Mutating a nanobody against a Paenibacillus N-acetyltransferase

The target is an N-acetyltransferase from Paenibacillus, or possibly one domain of it.

Target sequence: MNIRLMEERDQDSMIELWLRGSEQAHHFIPMEYWSSKQSEMKNVYLPMSESYVLEIDGHIRGFISIVGSYLAALFIDPEYQSQGYGRKLLDHIKSRQERLELKVYKANEQAVQFYSRHGFKVQQEMLDPDTRQPEYLMEWTKSK

Starting nanobody: EVQLVESGGGLVQAGGSLRLSCVASGITLGNRWTAWYRQPPGNERDWVATIVGDKTLEADSVKGRFTVSRDNAKNTLYLQMNSLEPEDTATYYCWDLQFNIWGQGTLVTVSS

Predicted starting complex, target first:
């Protein structure tokens, strides 16, 4: 198991993982929505973010992306979930940050519980105008 | 209430220039991920340019001609458009990633 900075060669694998992860975690949103975002993910989101990949036996099994203090993405291969890899990626980012914020769909109860267990607190509930799904804005601040 | 309000659109001849503005209220733009998109008549909304922190990226179709920038003192996002072409005709929108909010748009028409 290795956590390293994303390289350009990783992008296609990351996008496939993101789609599989979204299909599983965001089943309340049609997959057409996520598929329509592939080009932006590859050409805008990934190049503009700081991303780390979790690699096992030469294959990318998870990644985390940040933009400043905003945690834009955290995905683990569905077959590799519940083995502490999400925590390992999150801890890697926390060591570099004083504060993190993120949005998570309210209906994604597993993710809400994961972030709550890892020190994030709900600050606000809002509506995602694209998907019409409720979201939480959550925030974590490093202990002193 | 969070709002993004675009302005600066209009009719311009090919080869001309325009500067679009997007004034934010209810949020501080600061280092946030903000972007310009455009919707040509009868077409889907296309990404134009993004700014986050001091980093910028423009779509290949406008690279070298369009420049995105931000003035934090005025809480305003800008799009400088040079060497305009008729295919740049569109309604231009600004957008904020974190709150997923859009402005109402400003129409740019480029005549040949």

The site on the target includes a helical stretch bearing Glu40, Val44, Tyr45 and Met48, strands bearing Val67, Tyr70, Glu101, Lys103 and Leu137, and an acidic region around Asp128. Numbering is sequential along each chain and follows no antibody scheme. All structures and binding effects here come from computation, not experiment. Each mutant is built from, and compared with, the best design so far, called the template.

1. What happens when the binder's CDR2 takes larger side chains, with T50Y and V52I? Result: Predicted affinity is far lower. In the template, Thr50 and Val52 rest against the target's Met48, and Val52 also meets Val67. The mutant has no reliable modelled placement, so crowding around Met48 is only a possible explanation.

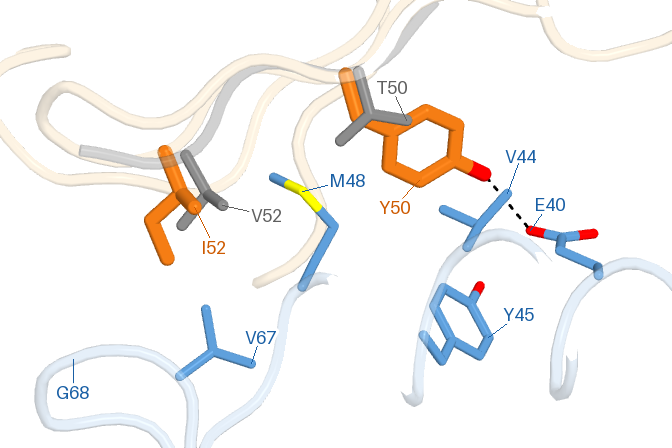
T50Y and V52I near the target's Met48 and Val67, with old side chains gray, new ones orange and target residues blue. The close-ups each come from a single predicted structure, whose polar contacts are dashed; only those that persist from model to model count as bonds in the text.

2. What do W33L in CDR1 and K55Q in CDR2 do? Result: Predicted affinity is about the same, and the template stays. Trp33 spans the target's Val44, Tyr45, Met48 and Val67, whereas the smaller leucine keeps only Val67. Gln55 merely grazes Met48, and binder Leu97 loses its backbone hydrogen bond to target Lys103. The contacts do not explain why these losses cost so little.

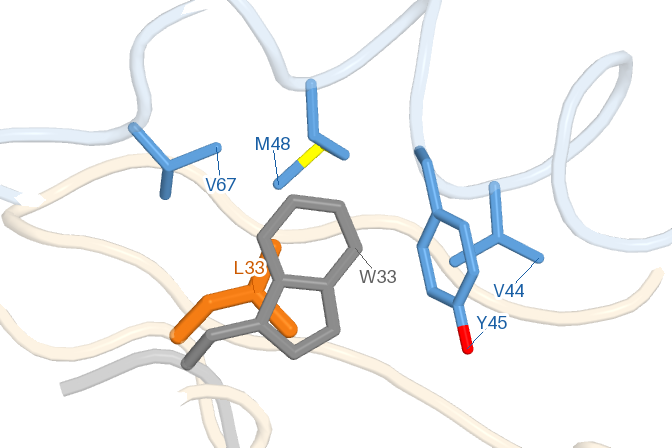
W33L beside the target's Val44, Tyr45, Met48 and Val67.

3. How does CDR2 respond to arginine, with T50R and L57R? Result: The pair is predicted to diminish binding greatly. Both original residues lie against the target's Met48. Long, charged side chains may suit that nonpolar surface poorly, though there is no dependable structure of the mutant complex to check.

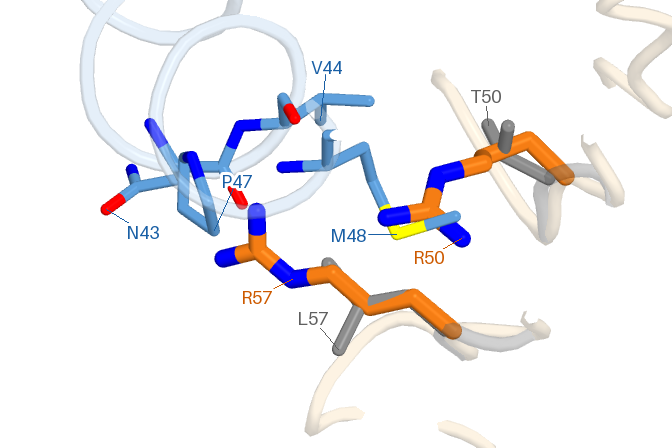
L57R and T50R, overlaid on the template's pose, with the target's Asn43, Val44, Pro47 and Met48.

4. What if isoleucine enters both CDR2 and CDR3, through V52I and N100I? Result: Predicted affinity is much lower. The template's Asn100 hydrogen-bonds to the target's Asp128 and Asp130, which an isoleucine side chain cannot do. Yet V52I, next to Met48 and Val67, also appears in mutant 1 and may share the blame. The new binding geometry is uncertain.

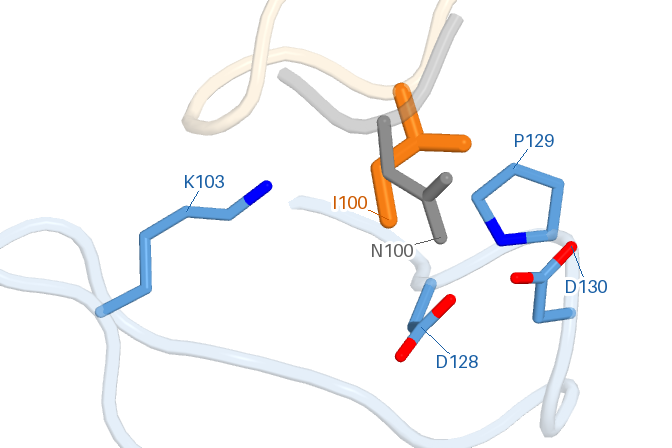
N100I among the target's Lys103, Asp128, Pro129 and Asp130.

5. What comes of adding hydroxyl groups with L57T and F99Y? Result: This mutant has lower predicted affinity. Leu57 and Phe99 each lean on a target methionine, Met48 and Met126 respectively. Added polarity could disturb these contacts, but the mutant cannot be placed well enough to tell.

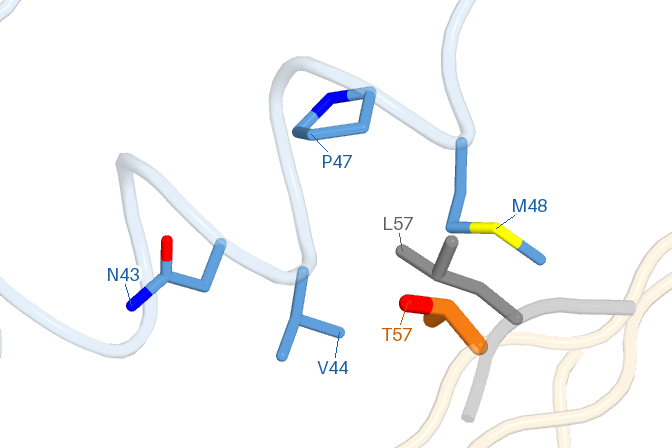
L57T near the target's Asn43, Val44, Pro47 and Met48.

6. How do T50Y, K55N and N100Y fare together? Result: They are predicted to diminish binding sharply. Thr50 and Lys55 normally touch the target's Met48, while Asn100 bonds to its aspartates. No trustworthy pose emerges, perhaps because tyrosine is too bulky for one or both positions.

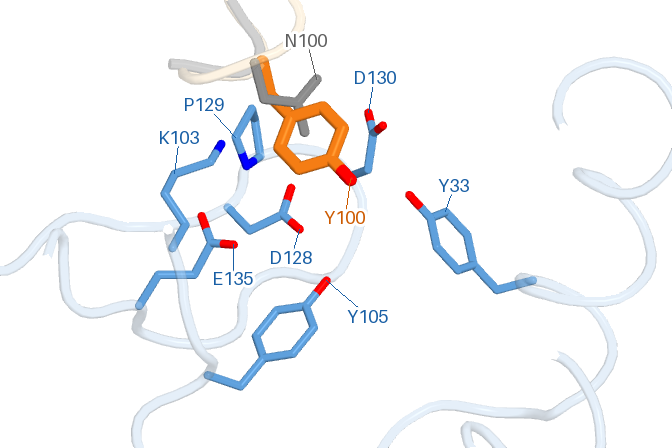
N100Y, overlaid on the template's pose, with the target's Lys103, Asp128, Asp130 and Glu135.

7. What follows from a mutation in each CDR, namely G30I, L57N and L97I? Result: Predicted affinity is higher, and this mutant becomes the template. Position 30 has no lasting target contact before or after. Asn57 trades leucine's packing against Met48 for light touches on the target's Asn43, Pro47 and Met48. Ile97 gives up Tyr70 and the backbone bond to Lys103, which it now only brushes. Elsewhere, binder Trp33 exchanges Val44 for Tyr70, and Phe99 reaches target Leu137. The gain may come from this resettling, with no single mutation identifiable as its cause.

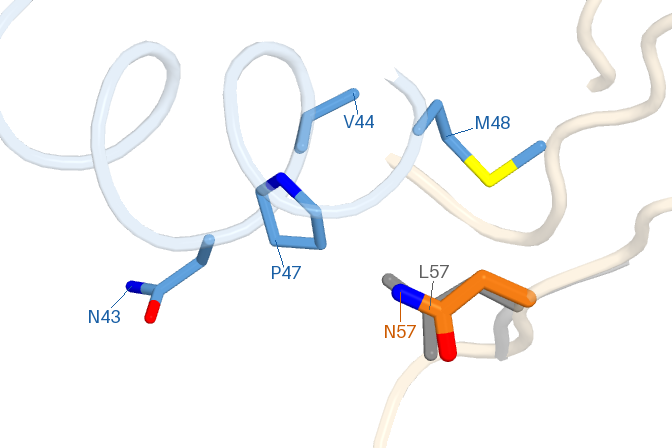
L57N beside the target's Asn43, Val44, Pro47 and Met48.

8. What do the CDR3 neighbours Q98R and F99L do? Result: Predicted affinity is far lower. In the template, Gln98 lies against the target's Tyr70, hydrogen-bonds to Glu101 and makes a backbone bond to Lys103, while Phe99 meets Leu137. Arginine might upset this arrangement near the positive Lys103, but the mutant's own contacts are unresolved.

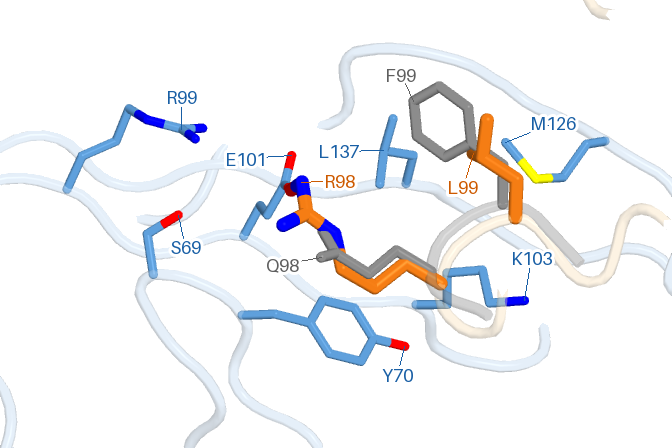
Q98R and F99L with the target's Tyr70, Glu101, Lys103 and Leu137.

9. How does the binder take T50K with F99Y? Result: These mutations are expected to diminish binding greatly. They put a charge where threonine meets the target's Met48 and a hydroxyl on the ring that meets Leu137. No clear pose results, and either nonpolar contact could be the one that suffers.

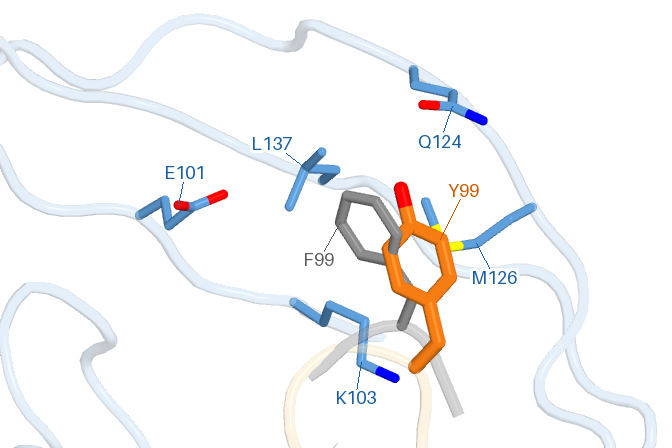
F99Y near the target's Lys103, Gln124, Met126 and Leu137.

10. What about W33S combined with N57H? Result: Predicted affinity is much lower. The template's Trp33 covers the target's Tyr45, Met48, Val67, Tyr70 and Ala72, and serine is probably too small and polar to replace it. Histidine also enlarges position 57 beside the target helix. With the placement uncertain, neither effect can be singled out.

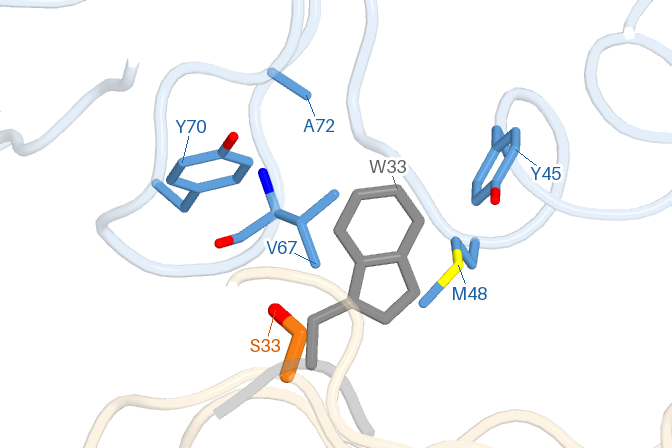
W33S amid the target's Tyr45, Met48, Val67, Tyr70 and Ala72.

11. Where do V52L, N57L and Q98P lead? Result: Predicted affinity is essentially unchanged, so none is kept. Leu52 touches the target's Gly68 as well as Val67, Leu57 regains Met48, and Ile97 forms a backbone bond to Lys103. Pro98 keeps Tyr70 but loses glutamine's hydrogen bonds. Binder Asn100 also loses its bond to Asp128, and binder Arg32 approaches the target's like-charged Arg99. Gains and losses plausibly cancel.

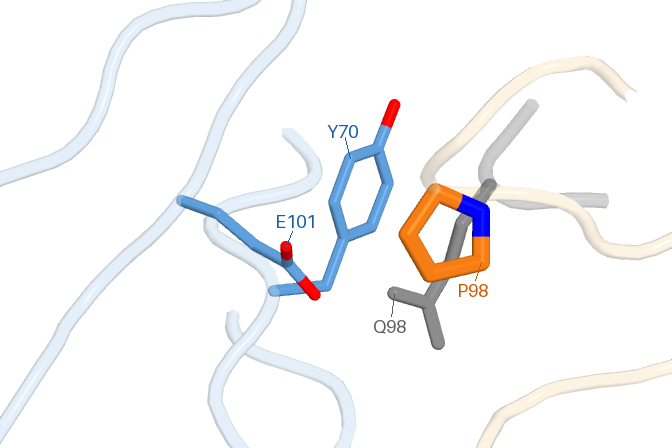
Q98P next to the target's Tyr70 and Glu101.

12. What is the effect of the conservative pair W33F and D54E? Result: Predicted binding stays about level, and the template stands. Phe33 keeps the target's Tyr45, Met48 and Val67, and picks up Val44 in place of Tyr70 and Ala72. Neither acid at position 54 holds a contact with the target. A smaller aromatic ring seems sufficient for this hydrophobic patch.

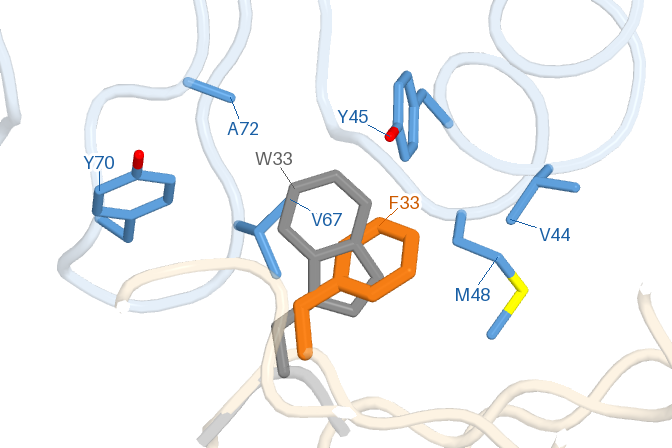
W33F with the target's Val44, Tyr45, Met48, Val67, Tyr70 and Ala72.

13. What happens with R32L and N100G? Result: The mutant's predicted affinity is far lower. Its pose is unclear, but glycine lacks the side chain that Asn100 offers to the target's Asp128 and Pro129, and it may loosen CDR3. Arg32 has no stable target contact in the template, though an indirect role remains possible.

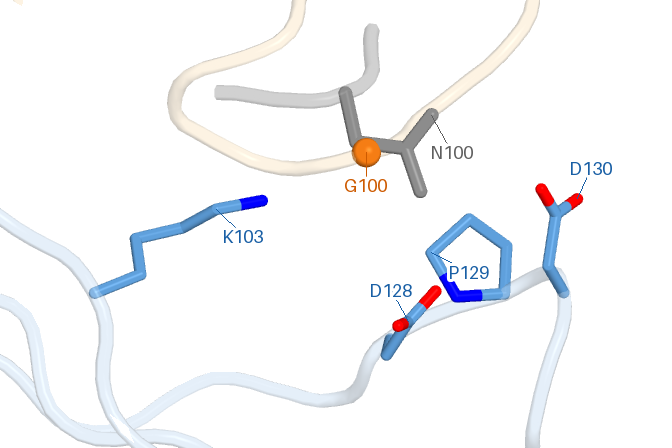
N100G near the target's Lys103, Asp128, Pro129 and Asp130.

14. How does a more negative binder, made by R32S and N57D, behave? Result: The change is predicted to diminish binding severely. Arg32 makes no persistent contact, Asn57 only skims the target's Asn43, Pro47 and Met48, and the mutant cannot be reliably positioned. The contacts explain little here, although putting a carboxylate by a largely nonpolar surface could be costly.

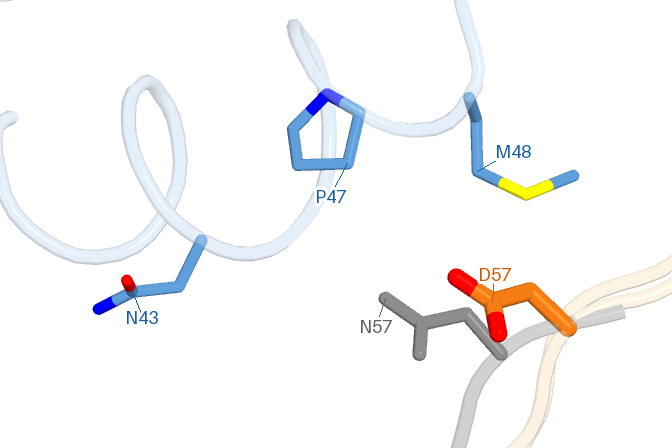
N57D beside the target's Asn43, Pro47 and Met48.

15. What if W33F is paired with V52H? Result: The pair is predicted to boost binding, and both mutations join the template. Phe33 again sits against the target's Val44, Tyr45, Met48 and Val67, His52 preserves valine's contact with Val67, and binder Ile97 gains a backbone hydrogen bond to Lys103. Since W33F brings no gain alongside D54E, the histidine, alone or together with Phe33, is the likely source.

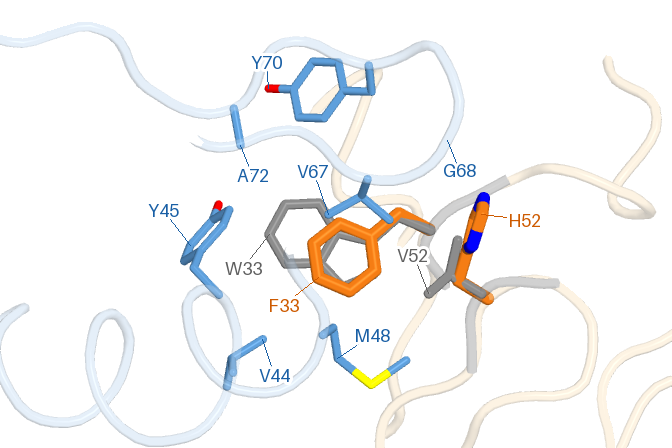
W33F and V52H with the target's Val44, Tyr45, Met48, Val67 and Gly68.

16. How do N31D and F99L fare together? Result: Predicted affinity is far higher, making this mutant the template. Leu99 meets the target's Leu137, as phenylalanine does, and position 31 still lacks a steady contact. Binder Asn100 shifts its packing from Pro129 to Lys103. Leucine may let CDR3 settle better, or Asp31 may act indirectly, but the contacts hardly explain so large a gain. F99L also occurs in mutant 8, which casts suspicion on Q98R there.

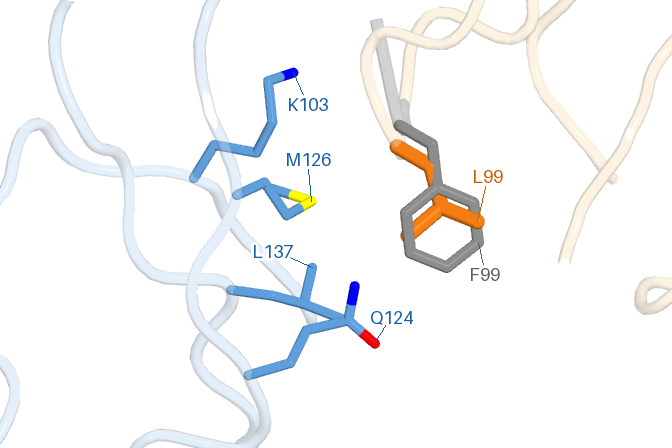
F99L near the target's Lys103, Gln124, Met126 and Leu137.

17. What do the branched side chains of K55V and W95I bring? Result: Predicted affinity is lower, so the template is retained. Val55 still touches the target's Met48 but cannot make lysine's hydrogen bond to the Pro47 backbone. Ile95 loses tryptophan's contact with Glu40, against which binder Tyr37 now rests. Binder Asn100 moves from Lys103 back to Pro129 and loses a hydrogen bond to Glu135. Either mutation could be responsible.

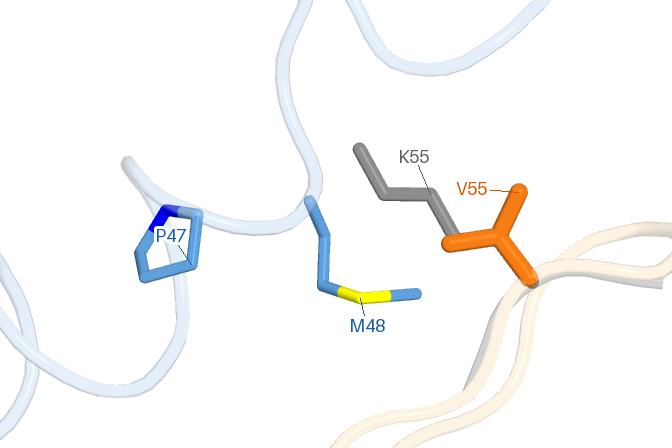
K55V beside the target's Pro47 and Met48.

The best design overall is mutant 16, which carries G30I, N31D, W33F, V52H, L57N, L97I and F99L. Its predicted affinity is far higher than the starting nanobody's, and its interface is modelled with confidence.

Final nanobody: EVQLVESGGGLVQAGGSLRLSCVASGITLIDRFTAWYRQPPGNERDWVATIHGDKTNEADSVKGRFTVSRDNAKNTLYLQMNSLEPEDTATYYCWDIQLNIWGQGTLVTVSS

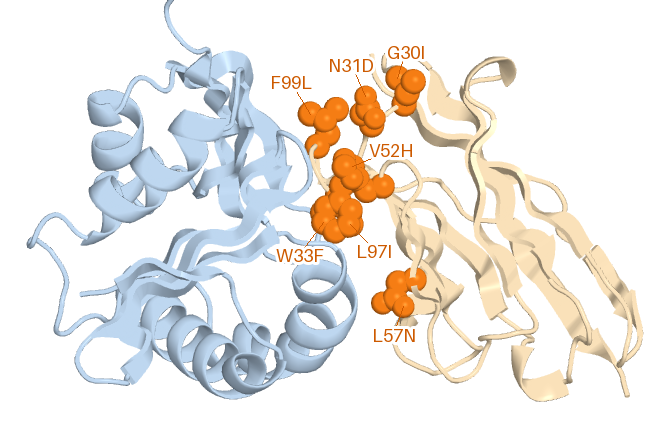
The whole final complex, with the target pale blue, the binder pale orange and side chains that differ from the start as orange spheres.

So what does this target want from a binder? Over its hydrophobic patch of Val44, Tyr45, Met48, Val67 and Tyr70, the predictions favor a sizeable nonpolar side chain at binder position 33, with phenylalanine in the best design. Nearby, a small Thr50 meets Met48 and His52 meets Val67. Along the target helix, Lys55 and Asn57 hydrogen-bond to the backbone at Pro47 and Asn43, Trp47 covers Asn43 and Val44, and Tyr37 and Trp95 engage Glu40.

In the rest of CDR3, the predictions favor alternating aliphatic and amide side chains. Ile97 touches the target's Tyr45 and makes a backbone bond to Lys103, Gln98 engages Tyr70 and Glu101, Leu99 meets Leu137, and Asn100 hydrogen-bonds to Asp128 and Glu135. In CDR1, Arg32 appears worth keeping, since it forms a salt bridge with target Glu101 in the final model.

The predictions disfavor designs with bulky or charged residues at 50, charged residues at 57, serine at 33, isoleucine at 52, arginine at 98 or tyrosine at 99, and those that replace Arg32 or Asn100. Because every mutation is tested in company, these cautions describe combinations, and the most consistent of them favor keeping a small side chain at 50 and asparagine at 100.